The target is thioredoxin from Rubinisphaera brasiliensis.

Target sequence: MAVKHANDSTFSQAVLQSNVPVLVDFHADWCPPCRMMDSTVNEIADELGPNADVVKVNVDDAQETAASYGIRSIPTFAVVHNGQVQTQLTGVVPKDQLLTELQRFTTM

Starting minibinder sequence: SNIDELVVKIMMEMGASSEELAEKFAKMDEEDIRATLKEYLAAFREEVEEVLDEDDDDDDDEERIEEVFEEIVEQIMKYFLWIARRA

Co-folded model of the target and the binder:
Amino acid sequence: MAVKHANDSTFSQAVLQSNVPVLVDFHADWCPPCRMMDSTVNEIADELGPNADVVKVNVDDAQETAASYGIRSIPTFAVVHNGQVQTQLTGVVPKDQLLTELQRFTTM
Amino acid sequence: SNIDELVVKIMMEMGASSEELAEKFAKMDEEDIRATLKEYLAAFREEVEEVLDEDDDDDDDEERIEEVFEEIVEQIMKYFLWIARRA
């Protein structure tokens, strides 16, 4: 599954209205630890396929969204299920931890 | 496994939490921040050269090494100032 992108105008459709759990990656282009996580995020998307979505949100393009979710450092990962944030994790996070949190809500 | 991994390693070895370092930099002029980071990063020159050698190109050129240092300084400064603005 390809990683999706959202901004302030598309966040609700891509994340809140999703029929599967969503891993949201709040990031910025100038953020080295964010870029360090790119391969991990891509692997998660590939491994879960249609059972989850992975959505990247660039905080420079989604300032209202980042503010509304209290994003104070990046990268920040949020697991969203049925339009509700279930978990937020900040910094460089191990793949297994992200998978564990996201898989709590998959139908598999 | 490139410059980004090196930058993250350097930030961790600076020894302060992101918030603590952001507070220090928020009280400094950018010129002073750059000077501080350049002094700090001088200790990492050998590691920068190792990363560039892995690419097996003109990477150990003095000009290229200096460009990488300037890129690292700018990225670290921008990262911590962004955090400070949101604190």
């Amino acid at each position: 599954m390809a990683v999706k992108h959202a901004n302030d105008s598309t966040f609700s459709q891509a994340v809140l209205q999703s029929n599967v759990p969503v891993l949201v990656d709040f990031h910025a282009d100038w953020c080295p630890p964010c870029r360090m996580m790119d391969s991990t995020v891509n692997e998660i998307a590939d491994e879960l396929g249609p059972n989850a979505d992975v959505v990247k949100v660039n905080v420079d393009d989604a300032q209202e969204t980042a503010a509304s979710y209290g994003i104070r450092s990046i990268p920040t990962f949020a697991v969203v299920h049925n339009g509700q944030v279930q978990t937020q994790l900040t910094g460089v996070v191990p793949k297994d931890q992200l998978l564990t949190e996201l898989q709590r809500f998959t139908t598999m | 496994s490139n410059i980004d991994e090196l930058v993250v390693k350097i930030m961790m070895e600076m020894g302060a939490s992101s918030e603590e370092l952001a507070e220090k930099f928020a009280k400094m002029d950018e010129e002073d921040i750059r000077a501080t980071l350049k002094e700090y990063l001088a200790a990492f020159r050998e590691e920068v050269e190792e990363v560039l050698d892995e690419d097996d190109d003109d990477d150990d050129d003095e000009e290229r090494i200096e460009e990488v240092f300037e890129e690292i300084v700018e990225q670290i400064m921008k990262y911590f100032l962004w955090i400070a603005r949101r604190a």

All structures here are computed, so every effect on binding is a prediction rather than a measurement.

## Variant 1: K78I and W82L

With K78I and W82L in binder helix 4, predicted binding is weaker than for the starting sequence. The changes remove a positive charge and a large aromatic ring. Neither sequence is placed reliably on the target, so contacts cannot explain the decline, and the starting sequence remains the parent.

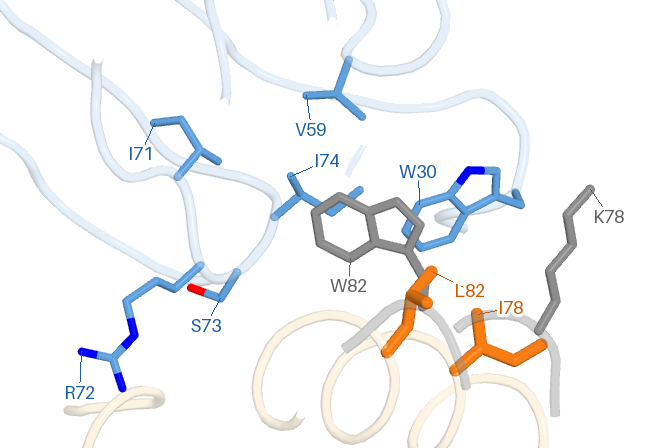
Binder changes W82L and K78I with target W30, V59 and I71 to I74; old side chains are gray, new ones orange and target residues blue. Dashes in these pictures mark polar contacts in a single prediction; only those that persist from model to model count as bonds in the text.

## Variant 2: K78Q and I83D

Pairing K78Q with I83D also makes computed binding go down. Helix 4 loses a positive charge and trades a hydrophobic side chain for an acid. The binding geometry is still uncertain, leaving the cause open, and neither change is kept.

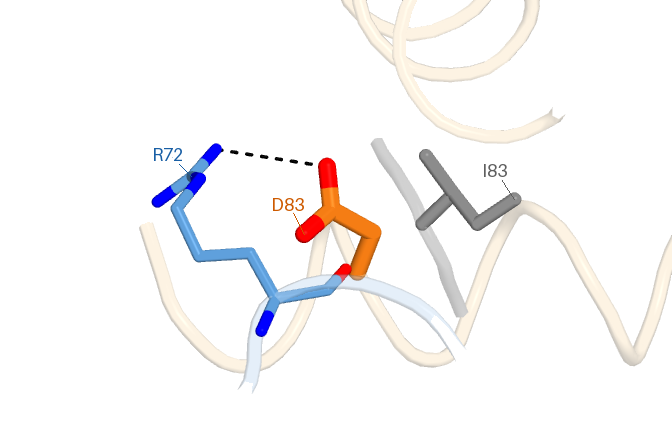
Binder change I83D with target R72.

## Variant 3: E54K and Q75D

E54K in helix 3 and Q75D in helix 4 make predicted binding much stronger. The binder now adopts a well-defined position, with its D75 resting against target W30 and P32 and forming a salt bridge to target R35. Binder K54 makes no lasting contact. The new charge pair is therefore the likelier cause, although the two changes are not tested separately. This variant becomes the parent sequence.

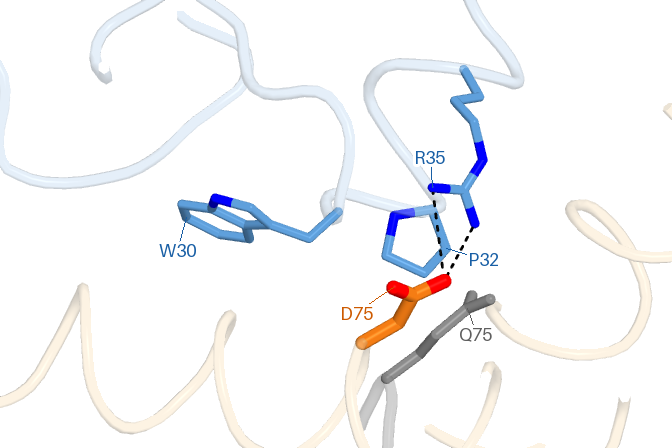
Binder change Q75D with target W30, P32 and R35.

## Variant 4: S18D

The single change S18D, in helix 2, is superior by the score. Neither serine nor aspartate touches the target consistently, so the contacts do not account for the gain; an effect on helix stability or overall charge is possible. S18D joins the parent sequence.

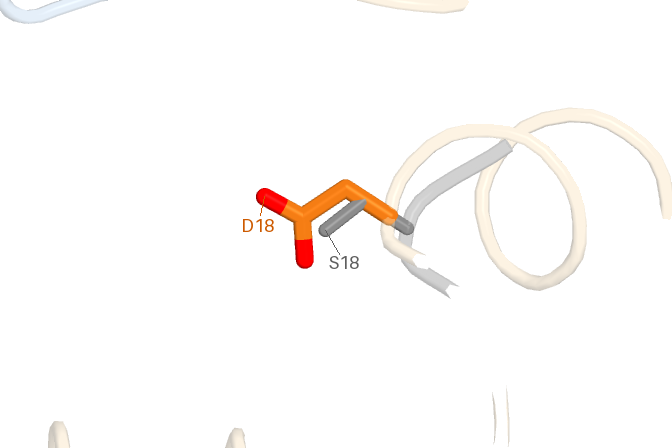
Binder change S18D, with no target residue near enough to draw.

## Variant 5: K78R and R86K

K78R and R86K leave computed binding about level. Binder R78 keeps the lysine's contact with target W30 and adds a salt bridge to target D60, while binder K86 lies against target R72 as the arginine did. Surface salt bridges often yield little because both partners must shed water, which may apply here. The parent sequence stands.

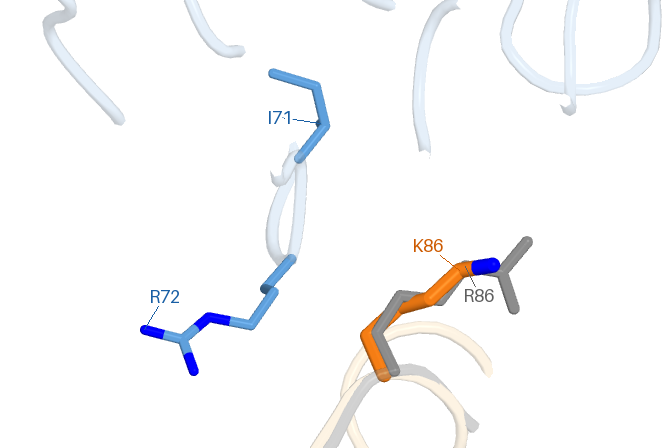
Binder change R86K with target I71 and R72.

## Variant 6: K78A and Y79V

When K78A is combined with Y79V, predicted binding is much weaker. In the parent sequence, binder K78 leans on target W30, and binder Y79 covers target W30, C31 and P33. With both side chains shortened, the binder no longer has a reliable placement. Lost packing around the target tryptophan is a plausible cause, though the share of each change is unknown. Both are dropped.

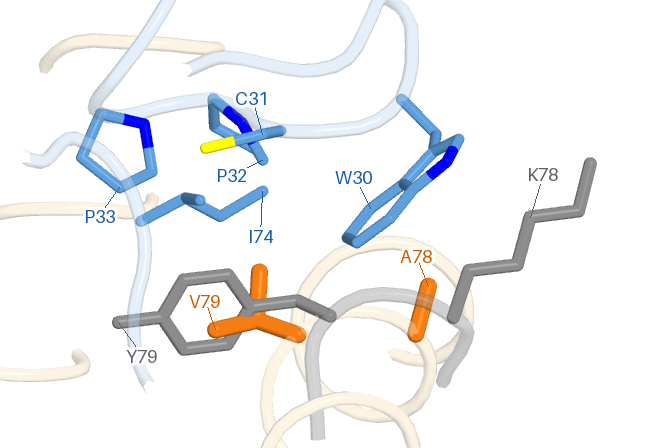
Binder changes Y79V and K78A with target W30, C31, P32, P33 and I74.

## Variant 7: D75L and Y79M

The variant carrying D75L and Y79M is far inferior by the score. Binder L75 still meets target P32 but loses target W30 and the salt bridge to R35. Binder M79 keeps the tyrosine's partners and also reaches target P32. Elsewhere, binder D4 replaces M11 against that proline, and binder R86 gains a hydrogen bond to the backbone of target I71. These additions apparently cannot make up for the missing charge pair, aromatic ring or both, and the variant is set aside.

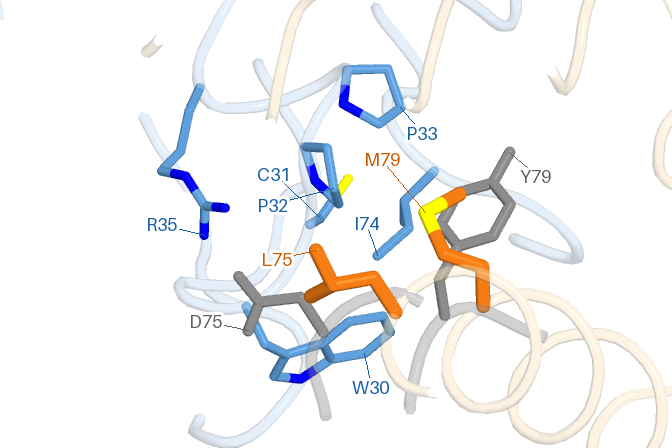
Binder changes Y79M and D75L with target W30 to P33, R35 and I74.

## Variant 8: D75L and R86Y

Computed binding goes down sharply with D75L and R86Y. Binder L75 again retains only target P32. Binder Y86 merely grazes target Q63, I71 and R72, whereas the arginine sat against R72. Binder W82 loses target I71, and binder D4 again takes over from M11 at target P32. Two large losses sharing D75L point toward the missing salt bridge, without isolating it. Neither change is retained.

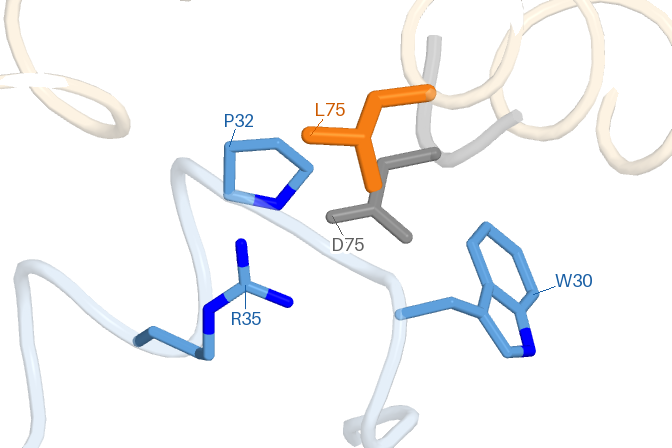
Binder change D75L with target W30, P32 and R35.

## Variant 9: E5L and M11V

In helix 1, E5L and M11V together make predicted binding far weaker. Binder E5 and M11 previously contacted target M36 and P32, respectively; now the complex has no dependable arrangement. Valine is shorter than methionine and less suited to a helix, while leucine removes a charge, so either change could be responsible. The parent sequence is kept.

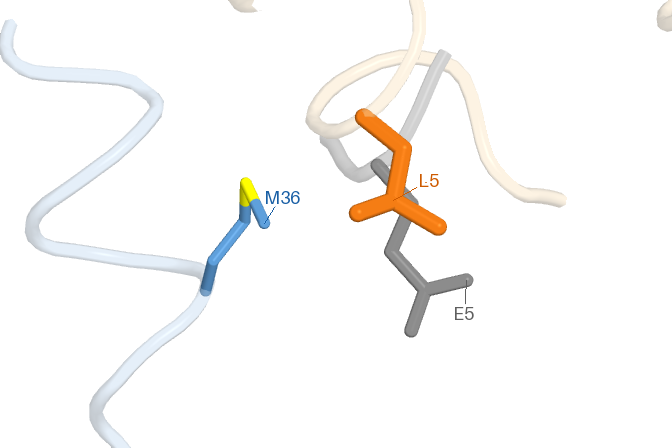
Binder change E5L with target M36.

## Variant 10: I72M and Y79H

I72M with Y79H sends computed binding steeply down. Binder position 72 has no persistent target contact with either side chain. Binder H79 holds on to target W30 but loses C31 and P33, and binder M11 slips off target P32. The smaller, more polar ring probably covers this nonpolar patch poorly, although I72M could also disturb the binder's fold. Both changes are discarded.

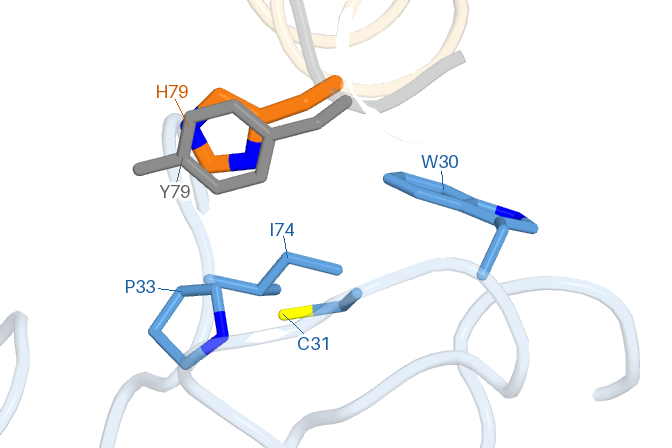
Binder change Y79H with target W30, C31, P33 and I74.

## Variant 11: R86N and A87Q

With R86N and A87Q at the binder's C terminus, predicted binding is stronger. Binder N86 only brushes target I71 and R72, but binder Q87 forms a hydrogen bond to the backbone of target R72, where alanine had no stable contact. The gain may reflect this bond, the removal of a positive charge beside the target arginine, or both. The two changes enter the parent sequence.

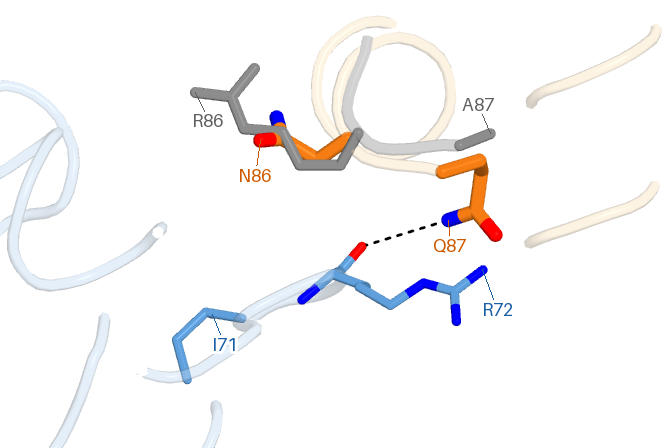
Binder changes R86N and A87Q with target I71 and R72.

## Variant 12: K78R

On its own, K78R is about equal to the new parent sequence by the score. The binder arginine preserves the contact with target W30 and again pairs with target D60. This extra salt bridge brings no clear net benefit, and lysine stays.

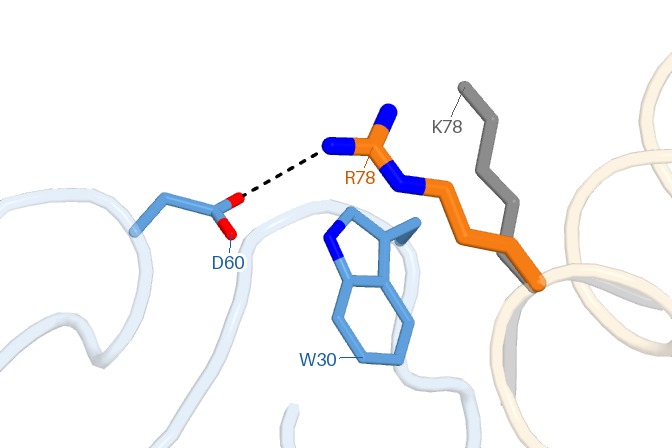
Binder change K78R with target W30 and D60.

## Variant 13: K78R and I83V

Computed binding goes down when K78R is accompanied by I83V. Binder R78 contacts target W30 and D60 as in variant 12. Binder I83 sat against target S73, whereas the shorter valine loses that contact and only skims target R72. Because K78R alone is neutral, the reduced reach at position 83 is the likely cause. The variant is not carried forward.

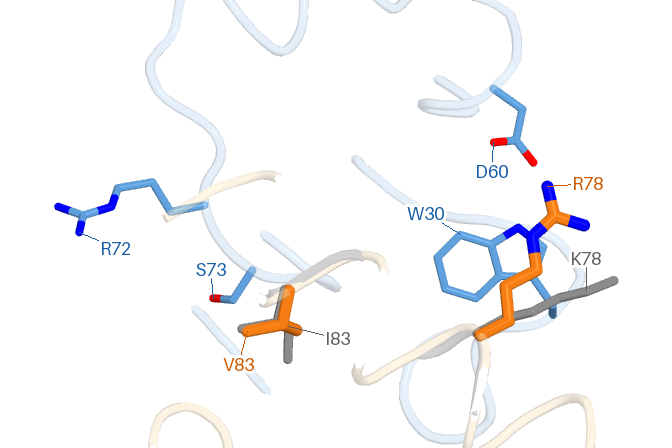
Binder changes K78R and I83V with target W30, D60, R72 and S73.

## Variant 14: I33G and E71K

I33G in helix 3 and E71K in helix 4 leave predicted binding essentially unchanged. Neither original residue engages the target steadily, nor does the new glycine. Binder K71 brings a positive charge near target R35, but no net penalty appears, perhaps because a flexible lysine can turn toward solvent. The parent sequence stays as it is.

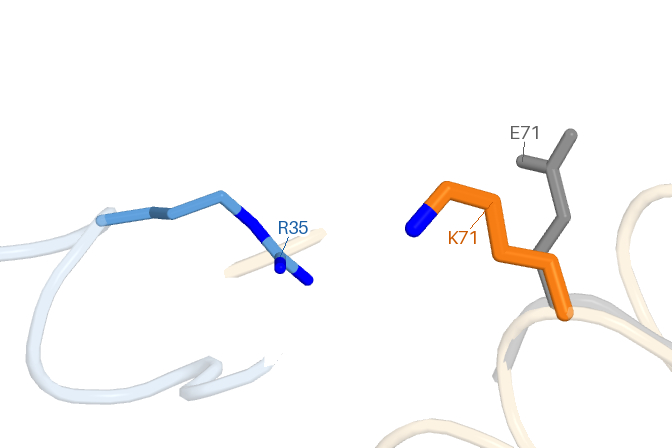
Binder change E71K with target R35.

## Variant 15: Y79F

Y79F has little effect on computed binding. Binder F79 covers target W30, C31 and P33 just as tyrosine does, suggesting that the ring provides the useful packing and the hydroxyl is dispensable. Tyrosine is retained.

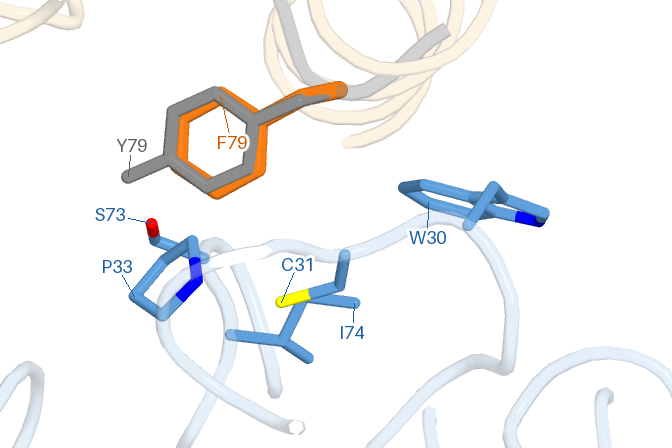
Binder change Y79F with target W30, C31, P33, S73 and I74.

## Variant 16: D75F

The single change D75F is far inferior by the score. Binder F75 spreads over target W30, C31, P32 and P33 but cannot form the salt bridge to R35. Binder Y79 loses target C31 and P33, and binder D4 replaces M11 at target P32. As with leucine, a hydrophobic residue here appears to sacrifice the charge pair and shift neighboring contacts. Aspartate remains.

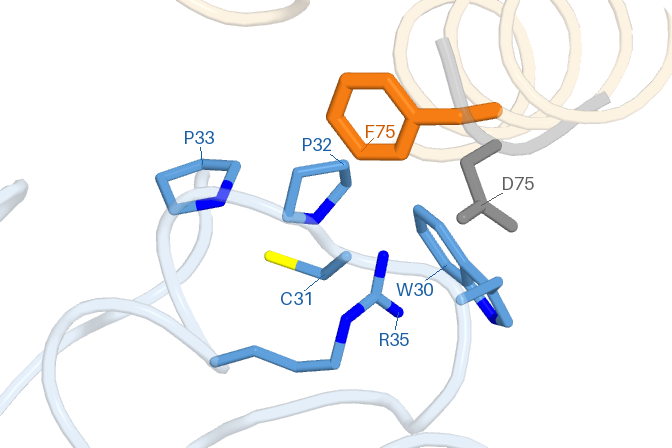
Binder change D75F with target W30, C31, P32, P33 and R35.

## Variant 17: E5D and K78R

With E5D and K78R, predicted binding is about the same as for the parent sequence. The shorter binder D5 scarcely reaches target M36, against which glutamate rested, while binder R78 keeps target W30 and adds its salt bridge to D60. Since K78R alone is neutral, close packing at position 5 seems to matter little. Neither change is adopted.

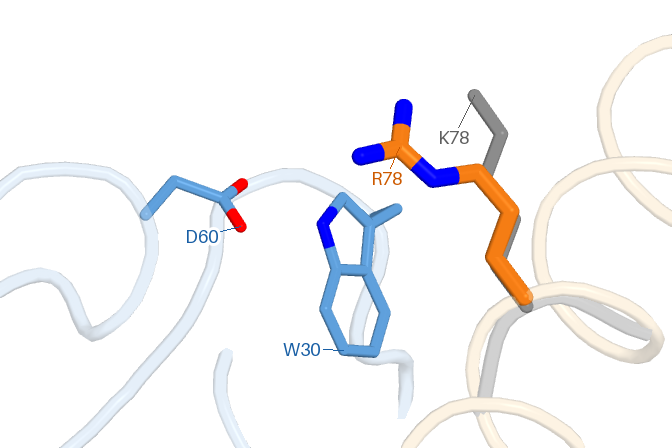
Binder change K78R with target W30 and D60.

## Final design and target preferences

The best design overall is variant 11, which carries S18D, E54K, Q75D, R86N and A87Q. Its predicted binding is much stronger than that of the starting sequence, and its interface is modeled with confidence.

Final sequence: SNIDELVVKIMMEMGASDEELAEKFAKMDEEDIRATLKEYLAAFREEVEEVLDKDDDDDDDEERIEEVFEEIVEDIMKYFLWIARNQ

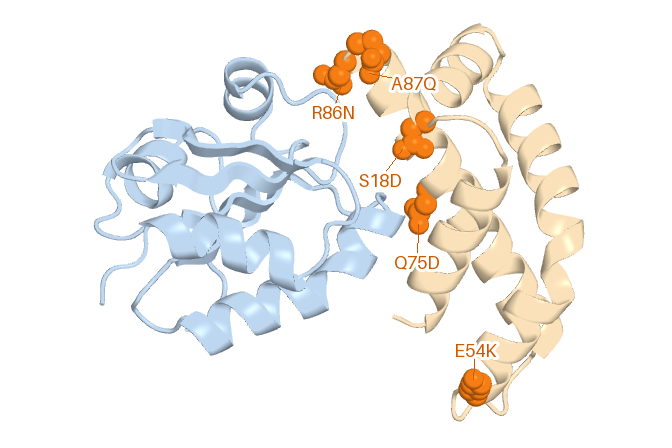
The final complex, with the target pale blue, the binder pale orange and side chains that differ from the start as orange spheres.

The predictions favor a binder that covers the nonpolar patch from target W30 to P33 and offers negative charge to the adjacent R35. Binder D75 does both, and binder D4 also pairs with that arginine. Position 79 suits tyrosine or phenylalanine, and position 78 accepts lysine or arginine against target W30. From helix 1, hydrophobic V7, V8 and M11 together cover target P32, P33 and M36, while position 5 tolerates either acid.

Further along helix 4, binder W82 spans target W30, V59 and I71 to I74, although its contribution is never isolated. Isoleucine appears preferable to valine at position 83, where it reaches target S73. The binder's end is favored with neutral polar N86 and Q87, the latter bonding to the backbone of target R72.

The predictions argue most clearly against a hydrophobic replacement for binder D75. Paired changes also caution against valine, methionine or histidine at position 79, and against E5L combined with M11V. An additional contact is not necessarily a gain: the salt bridge to target D60 leaves computed binding level.